Reading side-chain changes in a nanobody

The target is the RQC P-site tRNA stabilizing factor from Synergistota.

Target sequence: MRLDRFLKLARIVKRRTVAQEMVDIGAVRVNGRGAKPSAAVKAGDLLEVAFPNRVLALRVLTEDEGSLKRGQPCFEVVEERRVDREEKPW

Starting nanobody, numbered sequentially rather than by an antibody scheme: EVQLVESGGGLVQPGGSLRLSCAASGFLFSFYTMSWVRQAPGKGLEWIGRIDQLGSTDYNPSLQSLVTISRDNSKNTLYLQMNSLRAEDTATYYCAREKFFTNEIDYWGQGTTVTVSS

Co-folded model of the target and the binder:
């Protein structure tokens, strides 16, 4: 499944166009590396997502589209780090 | 398409105040540090200050007492409040975006002109 689609379907980001832009600007890493919106996501991947005030690290549990659309658990949070000042997330 | 459109410039008397606005579109405004820069006629660019994604500001020390930068992420708008204006504050004022993860400006507005004169 595409990274931008996974972020939207997993409800990490509300809109797919916002998910795509976040990946394009480097706010998302896959397994410690930058990625394109079209990058494949699979179970076991580590995603790091930078929001303006926090960084979310999560483990992908499933990329099955049916499960994501039904709202099934599709990731687990490994770490959540608050950004209280202007800091680059990595 | 990234757009930055400044407004609120014009003629103002010495000692007066003015608020400039910068309407931002085409990007995730709340993710970016934004800056104000000015250029007086015949002079180089002068950095005024910046406001980060969390609302924290840094100012040019020579202008710090005269200016306040703020943002309204719900309106995608950056502001510059200027007080106690002097003739030397006559300039074109530019809104600018800093590239994500850097302090480097990657987009500029067209500018709005402020003239301080009796």
């Amino acid at each position: 499944m595409r990274l931008d689609r996974f972020l939207k379907l997993a409800r990490i980001v509300k809109r797919r166009t916002v998910a795509q832009e976040m990946v394009d600007i480097g706010a998302v890493r896959v397994n410690g590396r930058g990625a394109k919106p079209s990058a494949a996501v699979k179970a076991g991947d580590l995603l790091e997502v930078a929001f303006p005030n926090r960084v979310l690290a999560l483990r992908v549990l499933t990329e099955d589209e049916g499960s994501l659309k039904r709202g099934q658990p599709c990731f687990e949070v490994v770490e959540e780090r608050r950004v209280d000042r202007e800091e680059k997330p990595w | 398409e990234v757009q930055l459109v400044e407004s609120g410039g014009g003629l103002v008397q010495p000692g007066g105040s003015l608020r400039l606005s910068c309407a931002a579109s085409g990007f995730l405004f709340s993710f970016y540090t934004m800056s104000w820069v000015r250029q007086a006629p015949g002079k180089g660019l002068e950095w005024i200050g910046r406001i980060d994604q969390l609302g924290s500001t840094d100012y040019n020390p020579s202008l710090q007492s005269l200016v306040t930068i703020s943002r309204d992420n719900s309106k995608n708008t950056l502001y510059l409040q200027m007080n106690s204006l002097r003739a030397e504050d006559t300039a074109t004022y530019y809104c600018a975006r800093e590239k994500f993860f850097t302090n480097e400006i990657d987009y500029w507005g067209q500018g709005t002109t402020v003239t301080v004169s009796s």

All structures and binding outcomes here are computed predictions, and none has been measured.

Problem 1. The first template is the starting nanobody. Its L54 in CDR2 rests against target N53 and D84, while T102 in CDR3 has no steady contact. Do L54->D and T102->S make it a weaker binder?

Solution. Yes, it is predicted to be much weaker, with no reliable pose, so neither change is kept. A negative charge beside target D84 may be repelled, though this round cannot separate the two changes.

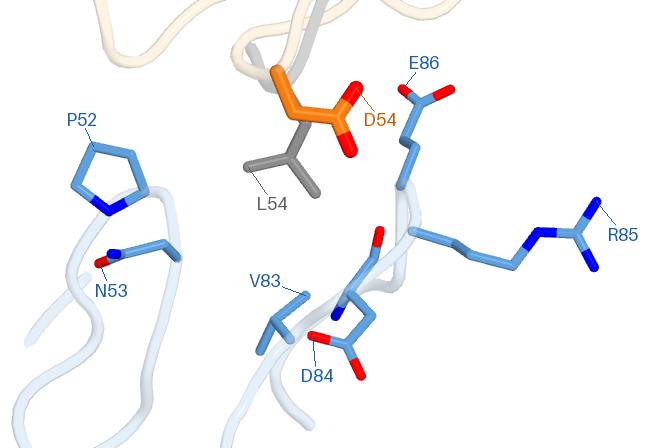
L54->D overlaid on the template's pose near target N53 and D84, with the old side chain gray, the new one orange and target residues blue. Here and below, any dashes link polar atoms that lie close in one sampled model; the discussion ignores those that don't recur across predictions.

Problem 2. In CDR1, binder F31 lies against target M22 and P52. Does binding survive F31->Y intact?

Solution. No, predicted binding weakens sharply and the pose becomes uncertain. Tyrosine adds only a hydroxyl, which is probably costly to bury in this nonpolar patch. F31 stays.

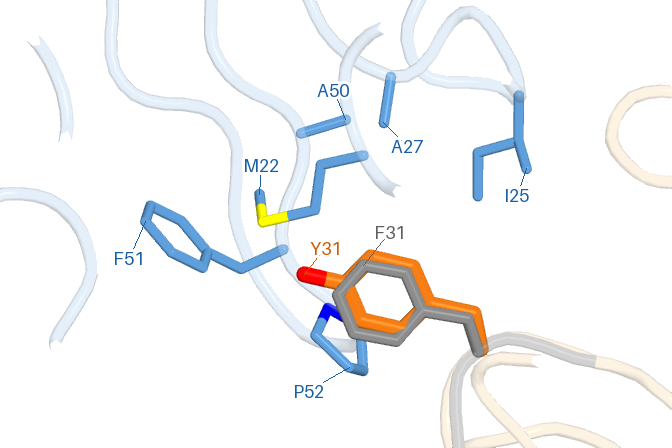
F31->Y beside target M22, I25, F51 and P52.

Problem 3. Binder Q53 in CDR2 touches target P52. Does Q53->L make the binder stick better?

Solution. No, modelled binding is far worse, and Q53 stays. No dependable structure shows why, but leucine cannot make the hydrogen bonds that glutamine's amide offers.

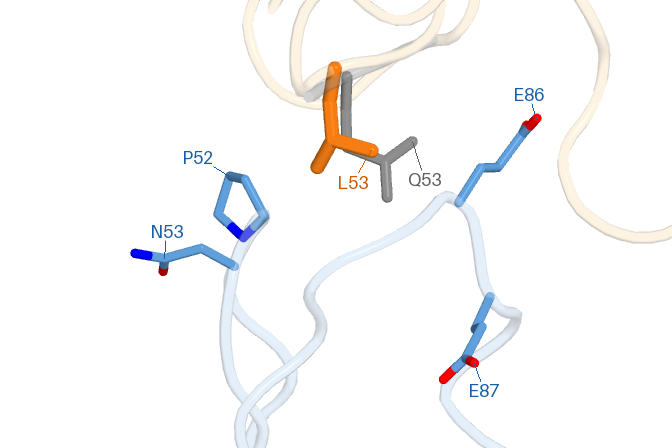
Q53->L overlaid on the template's pose near target P52, N53 and E87.

Problem 4. Binder D52 in CDR2 sits against the similarly charged target E86, and binder L54 meets target N53 and D84. Is binding increased, decreased or unchanged by D52->S with L54->G?

Solution. Decreased, in the prediction, and the template stands. The pose is unresolved. Glycine may sacrifice leucine's packing and loosen the loop, but neither change is tested alone here.

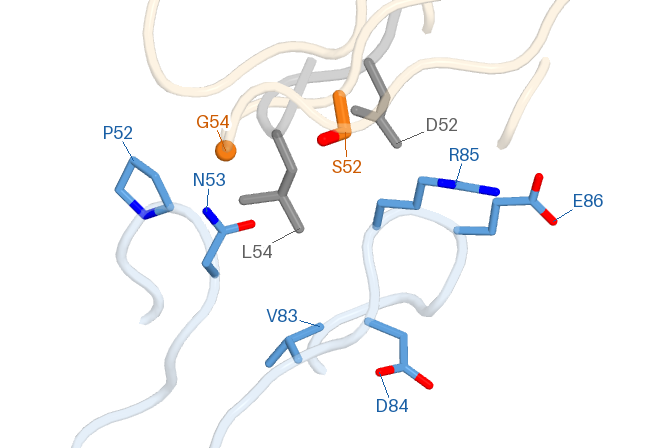
D52->S and L54->G near target N53, D84 and E86.

Problem 5. In CDR3, binder F100 covers target I25 and A27. Is the effect of F100->K on affinity positive, negative or null?

Solution. Strongly negative, as computed, with no trustworthy pose. These nonpolar target residues probably suit an aromatic ring much better than a charged amine. F100 stays.

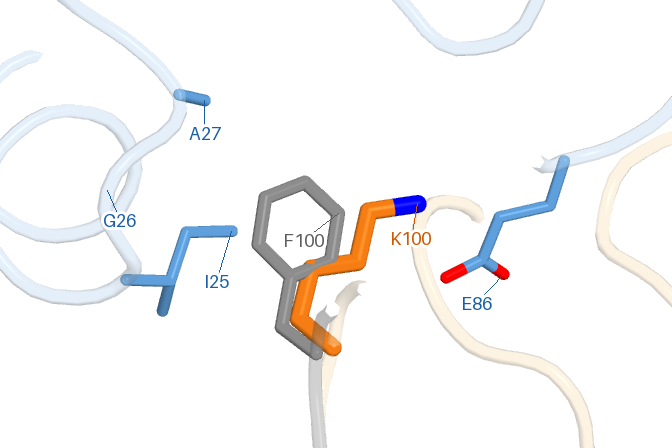
F100->K beside target I25, G26 and A27.

Problem 6. Binder Y32 in CDR1 only grazes target I25. Does Y32->F weaken the binder?

Solution. No, it is predicted to be stronger, and this variant becomes the template. F32 now packs against target I25, and binder F100 gains contact with target G26. Losing the hydroxyl plausibly lets the ring settle onto the nonpolar surface.

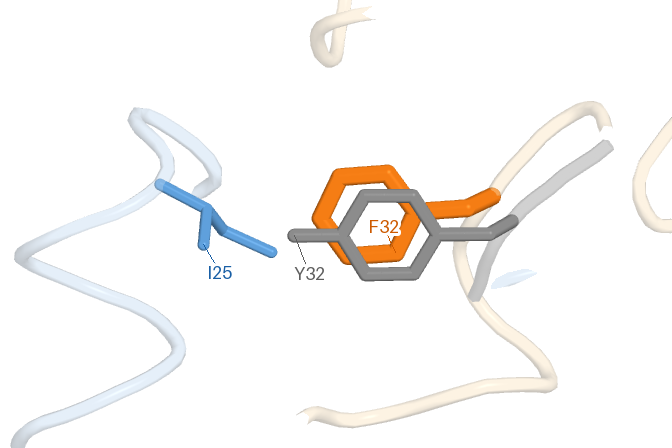
Y32->F beside target I25.

Problem 7. In this template, D52 hydrogen-bonds to the backbone of target E86, close to its negative charge, while S56 in CDR2 brushes target R85. Does binding survive D52->H with S56->E intact?

Solution. No, it weakens in the model, and both changes are dropped. H52 contacts target R85 and E86, and E56 forms a salt bridge with R85. However, binder Q53 loses its hydrogen bond to the backbone of target P52, and binder L54 leaves target D84. Such losses may outweigh the gains.

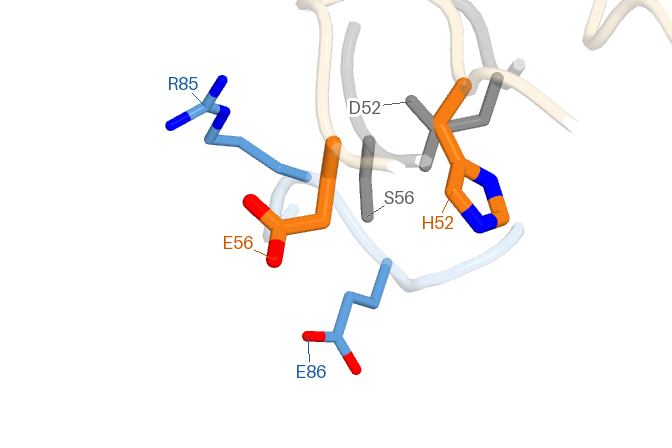
D52->H and S56->E beside target R85 and E86.

Problem 8. Binder D52 still bonds to the backbone of target E86. Does D52->Y make the binder stick better?

Solution. No, predicted binding stays roughly where it was, and the template stands. The ring lies against target E86 and E87, and binder Q53 bonds to the backbone of E87, but some packing on target G26, D84 and P89 is lost. Gains and losses appear to cancel.

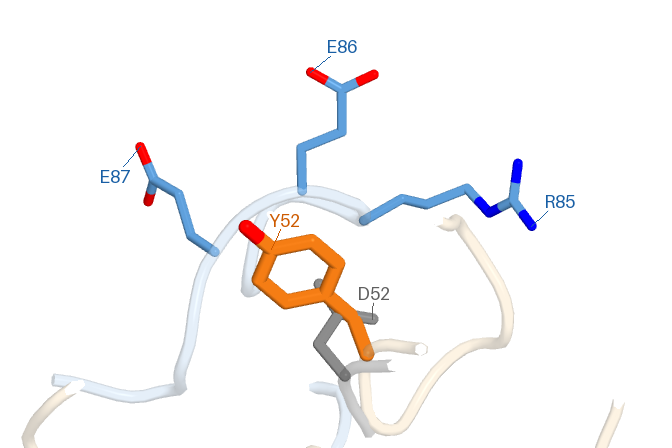
D52->Y beside target R85, E86 and E87.

Problem 9. Binder F27 in CDR1 scarcely reaches target E21. Classify binding after F27->Y as increased, decreased or unchanged.

Solution. Essentially unchanged, by prediction, so F27 stays. Tyrosine makes the same glancing contact, suggesting that this peripheral position has room for a hydroxyl but no use for it.

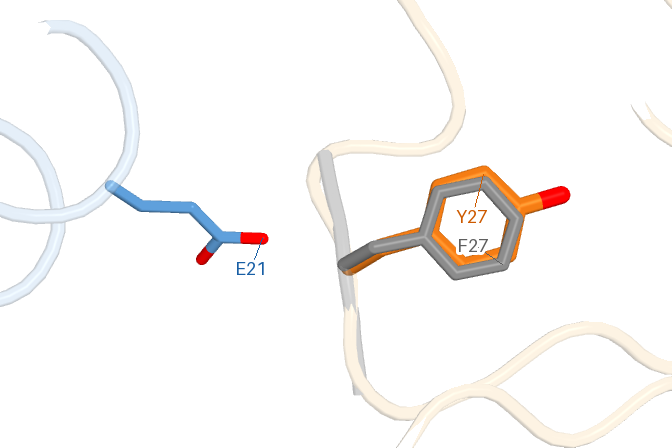
F27->Y beside target E21.

Problem 10. Binder L28 in CDR1 rests on the target's helical V18, E21 and M22, and its backbone hydrogen-bonds to E21. Binder D52 bonds to the backbone of target E86. Is the effect of L28->I with D52->S positive, negative or null?

Solution. Negative for predicted affinity, so neither is kept. I28 retains target V18 and E21 but loses M22 and the hydrogen bond, while S52 only skims target R85. The poorer fit on the helix may be responsible.

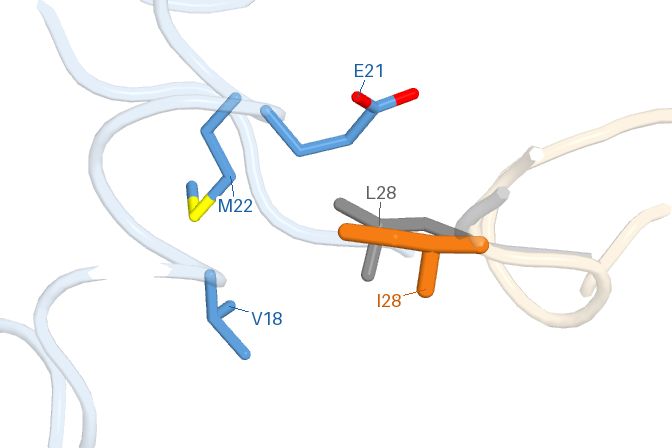
L28->I against target V18, E21 and M22.

Problem 11. Binder L54 lies against target N53 and D84. Does L54->Y make a weaker binder?

Solution. Yes, much weaker in the prediction, with no settled pose. L54 stays. Variants with aspartate, glycine and tyrosine here all fall behind, suggesting a preference for a medium-sized hydrophobic side chain, although only tyrosine is tested alone.

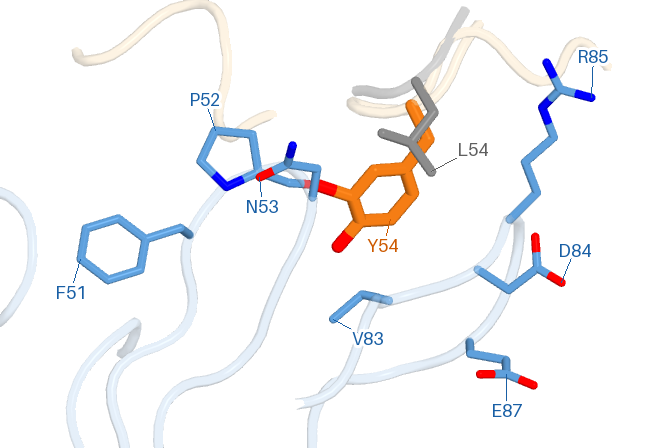
L54->Y among target P52, N53, D84 and R85.

Problem 12. Binder L28 contacts target V18, E21 and M22. Does binding survive L28->I alone?

Solution. No, computed binding falls steeply, the pose is unreliable, and L28 stays. Isoleucine branches nearer the backbone, which may fit the helix poorly. The milder loss in round 10 suggests that D52->S partly compensates there.

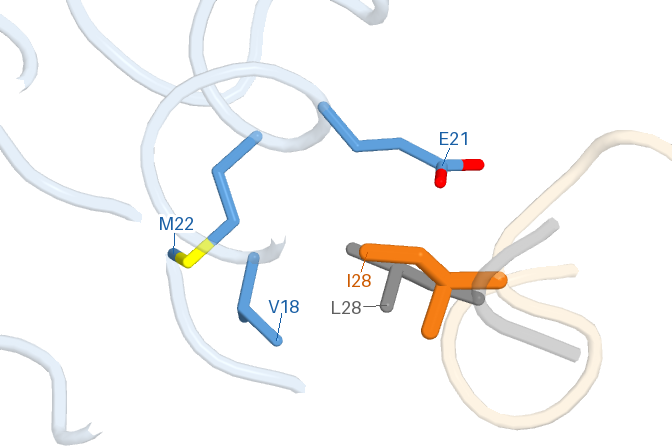
L28->I beside target V18, E21 and M22.

Problem 13. Binder S30 in CDR1 makes only slight contact with target P52. Does S30->Y make the binder stick better?

Solution. No, binding is expected to be far worse, and S30 stays. The large ring may crowd the interface, but there is no credible pose to confirm this.

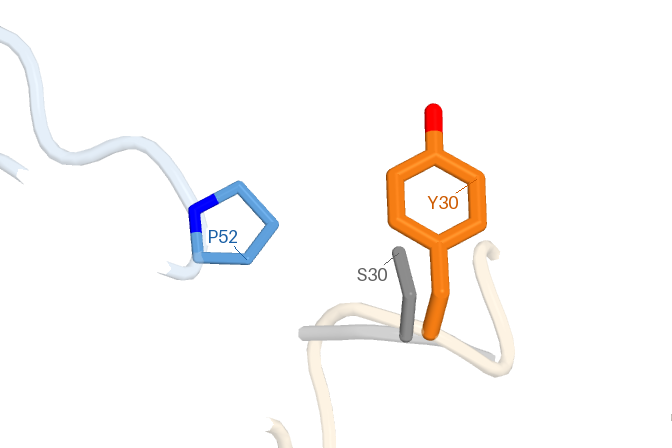
S30->Y beside target P52.

Problem 14. Binder Q53 touches target P52 and hydrogen-bonds to its backbone. In CDR3, binder F101 rests on target P89 and bonds through its own backbone to target K88. Is binding increased, decreased or unchanged by Q53->I with F101->M?

Solution. Greatly decreased, as modelled, with an uncertain pose, and the template stands. As in round 3, losing the glutamine amide is a plausible cause, though methionine's share is unknown.

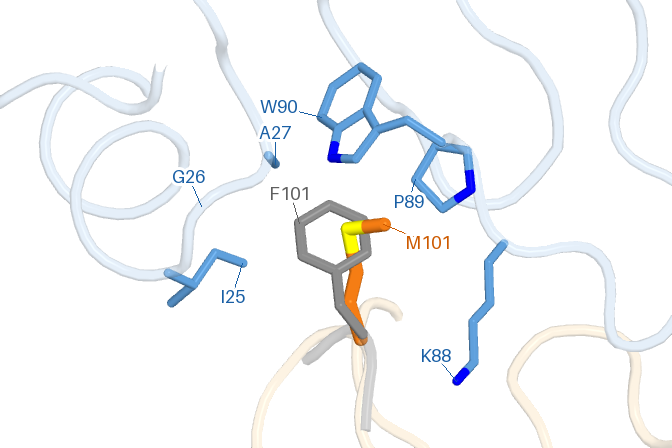
F101->M overlaid on the template's pose near target K88, P89 and W90.

Problem 15. Binder F32 contacts target I25, and binder F101 meets target K88 and P89. Is the effect of F32->L with F101->S positive, negative or null?

Solution. Positive for predicted affinity, and both enter the template. L32 keeps target I25, and S101 lies against target W90. Binder E98 gains a salt bridge with target K88, although binder R50 also nears that positive charge. Binder L28 gains target I25 but loses its bond to E21, and binder L54 leaves target D84. Smaller side chains may let the loops reseat, but neither change can take the credit alone.

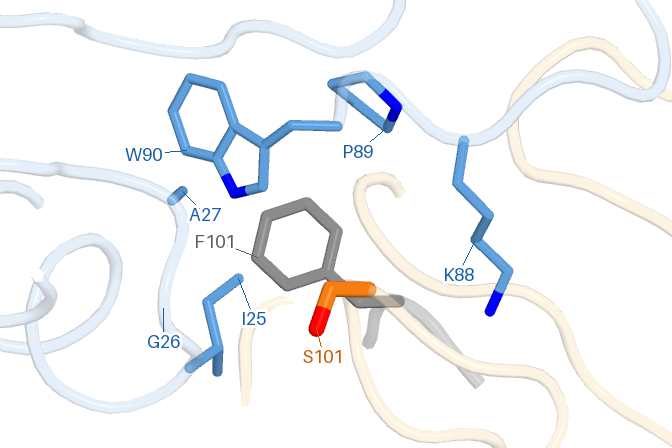
F101->S near target K88, P89 and W90.

Problem 16. Binder D52 still bonds to the backbone of target E86, though their charges are no longer close. Does D52->S alone make a weaker binder?

Solution. No, it is predicted to be far stronger and becomes the template. S52 hydrogen-bonds to the backbone of target R85, and binder Q53 to that of target E87. Binder S56 trades a hydrogen bond with target E86 for packing. Since tyrosine brings no gain on an earlier template, serine's small size and hydroxyl probably matter beyond simply removing the charge.

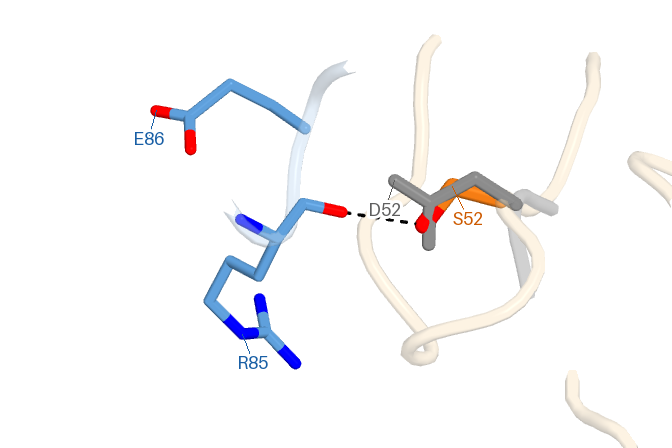
D52->S beside target R85 and E86.

Problem 17. In CDR3, binder E98 forms a salt bridge with target K88, and the backbone of binder T102 bonds to the same lysine. Does binding survive E98->L with T102->S intact?

Solution. No, modelled binding weakens, and the template stands. S102 preserves the backbone bond, while L98 hardly reaches K88, so the lost salt bridge is the likelier cause.

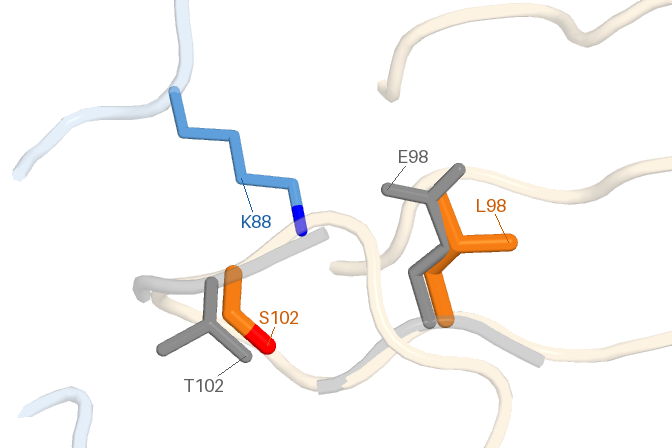
E98->L and T102->S around target K88.

Problem 18. Binder S101 sits against target W90. Does S101->G make the binder stick better?

Solution. No, predicted binding is worse, and S101 stays. Glycine only brushes target K88 and W90. Binder K99 loses its backbone bond to K88, although binder N103 gains a hydrogen bond there. Reduced packing and a more flexible loop may explain the decline.

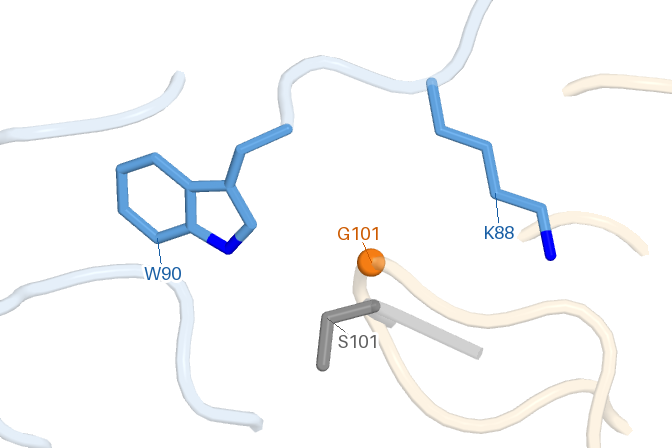
S101->G beside target K88 and W90.

The best design overall is the template from round 16. It carries Y32->L, D52->S and F101->S, and is predicted to bind far better than the start, with a confidently modelled interface.

Final sequence: EVQLVESGGGLVQPGGSLRLSCAASGFLFSFLTMSWVRQAPGKGLEWIGRISQLGSTDYNPSLQSLVTISRDNSKNTLYLQMNSLRAEDTATYYCAREKFSTNEIDYWGQGTTVTVSS

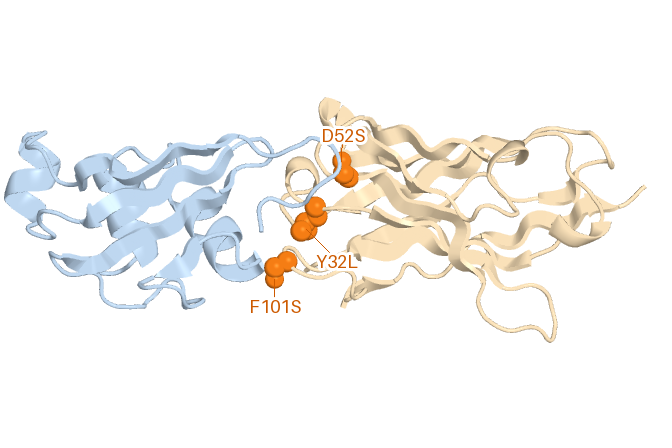
The whole final complex, with the target pale blue, the binder pale orange and side chains that differ from the start as orange spheres.

Against this target, the predictions favor closely fitted hydrophobic side chains: binder L28 on target E21 and M22, F31 on target M22, I25, F51 and P52, and F100 across target I25 to A27, A50, P89 and W90. At binder position 32 they favor a nonpolar residue, and at 54 a leucine against target P52, N53 and R85.

Along the target's loops, they also favor polar partners: binder S52 and Q53 to bond with the backbone of target R85, P52 and E87, an acidic E98 to pair with target K88, and a small S101 beside target W90. They argue against tyrosine at binder positions 30, 31 and 54, isoleucine at 28, aliphatic residues at 53, lysine at 100 and glycine at 101.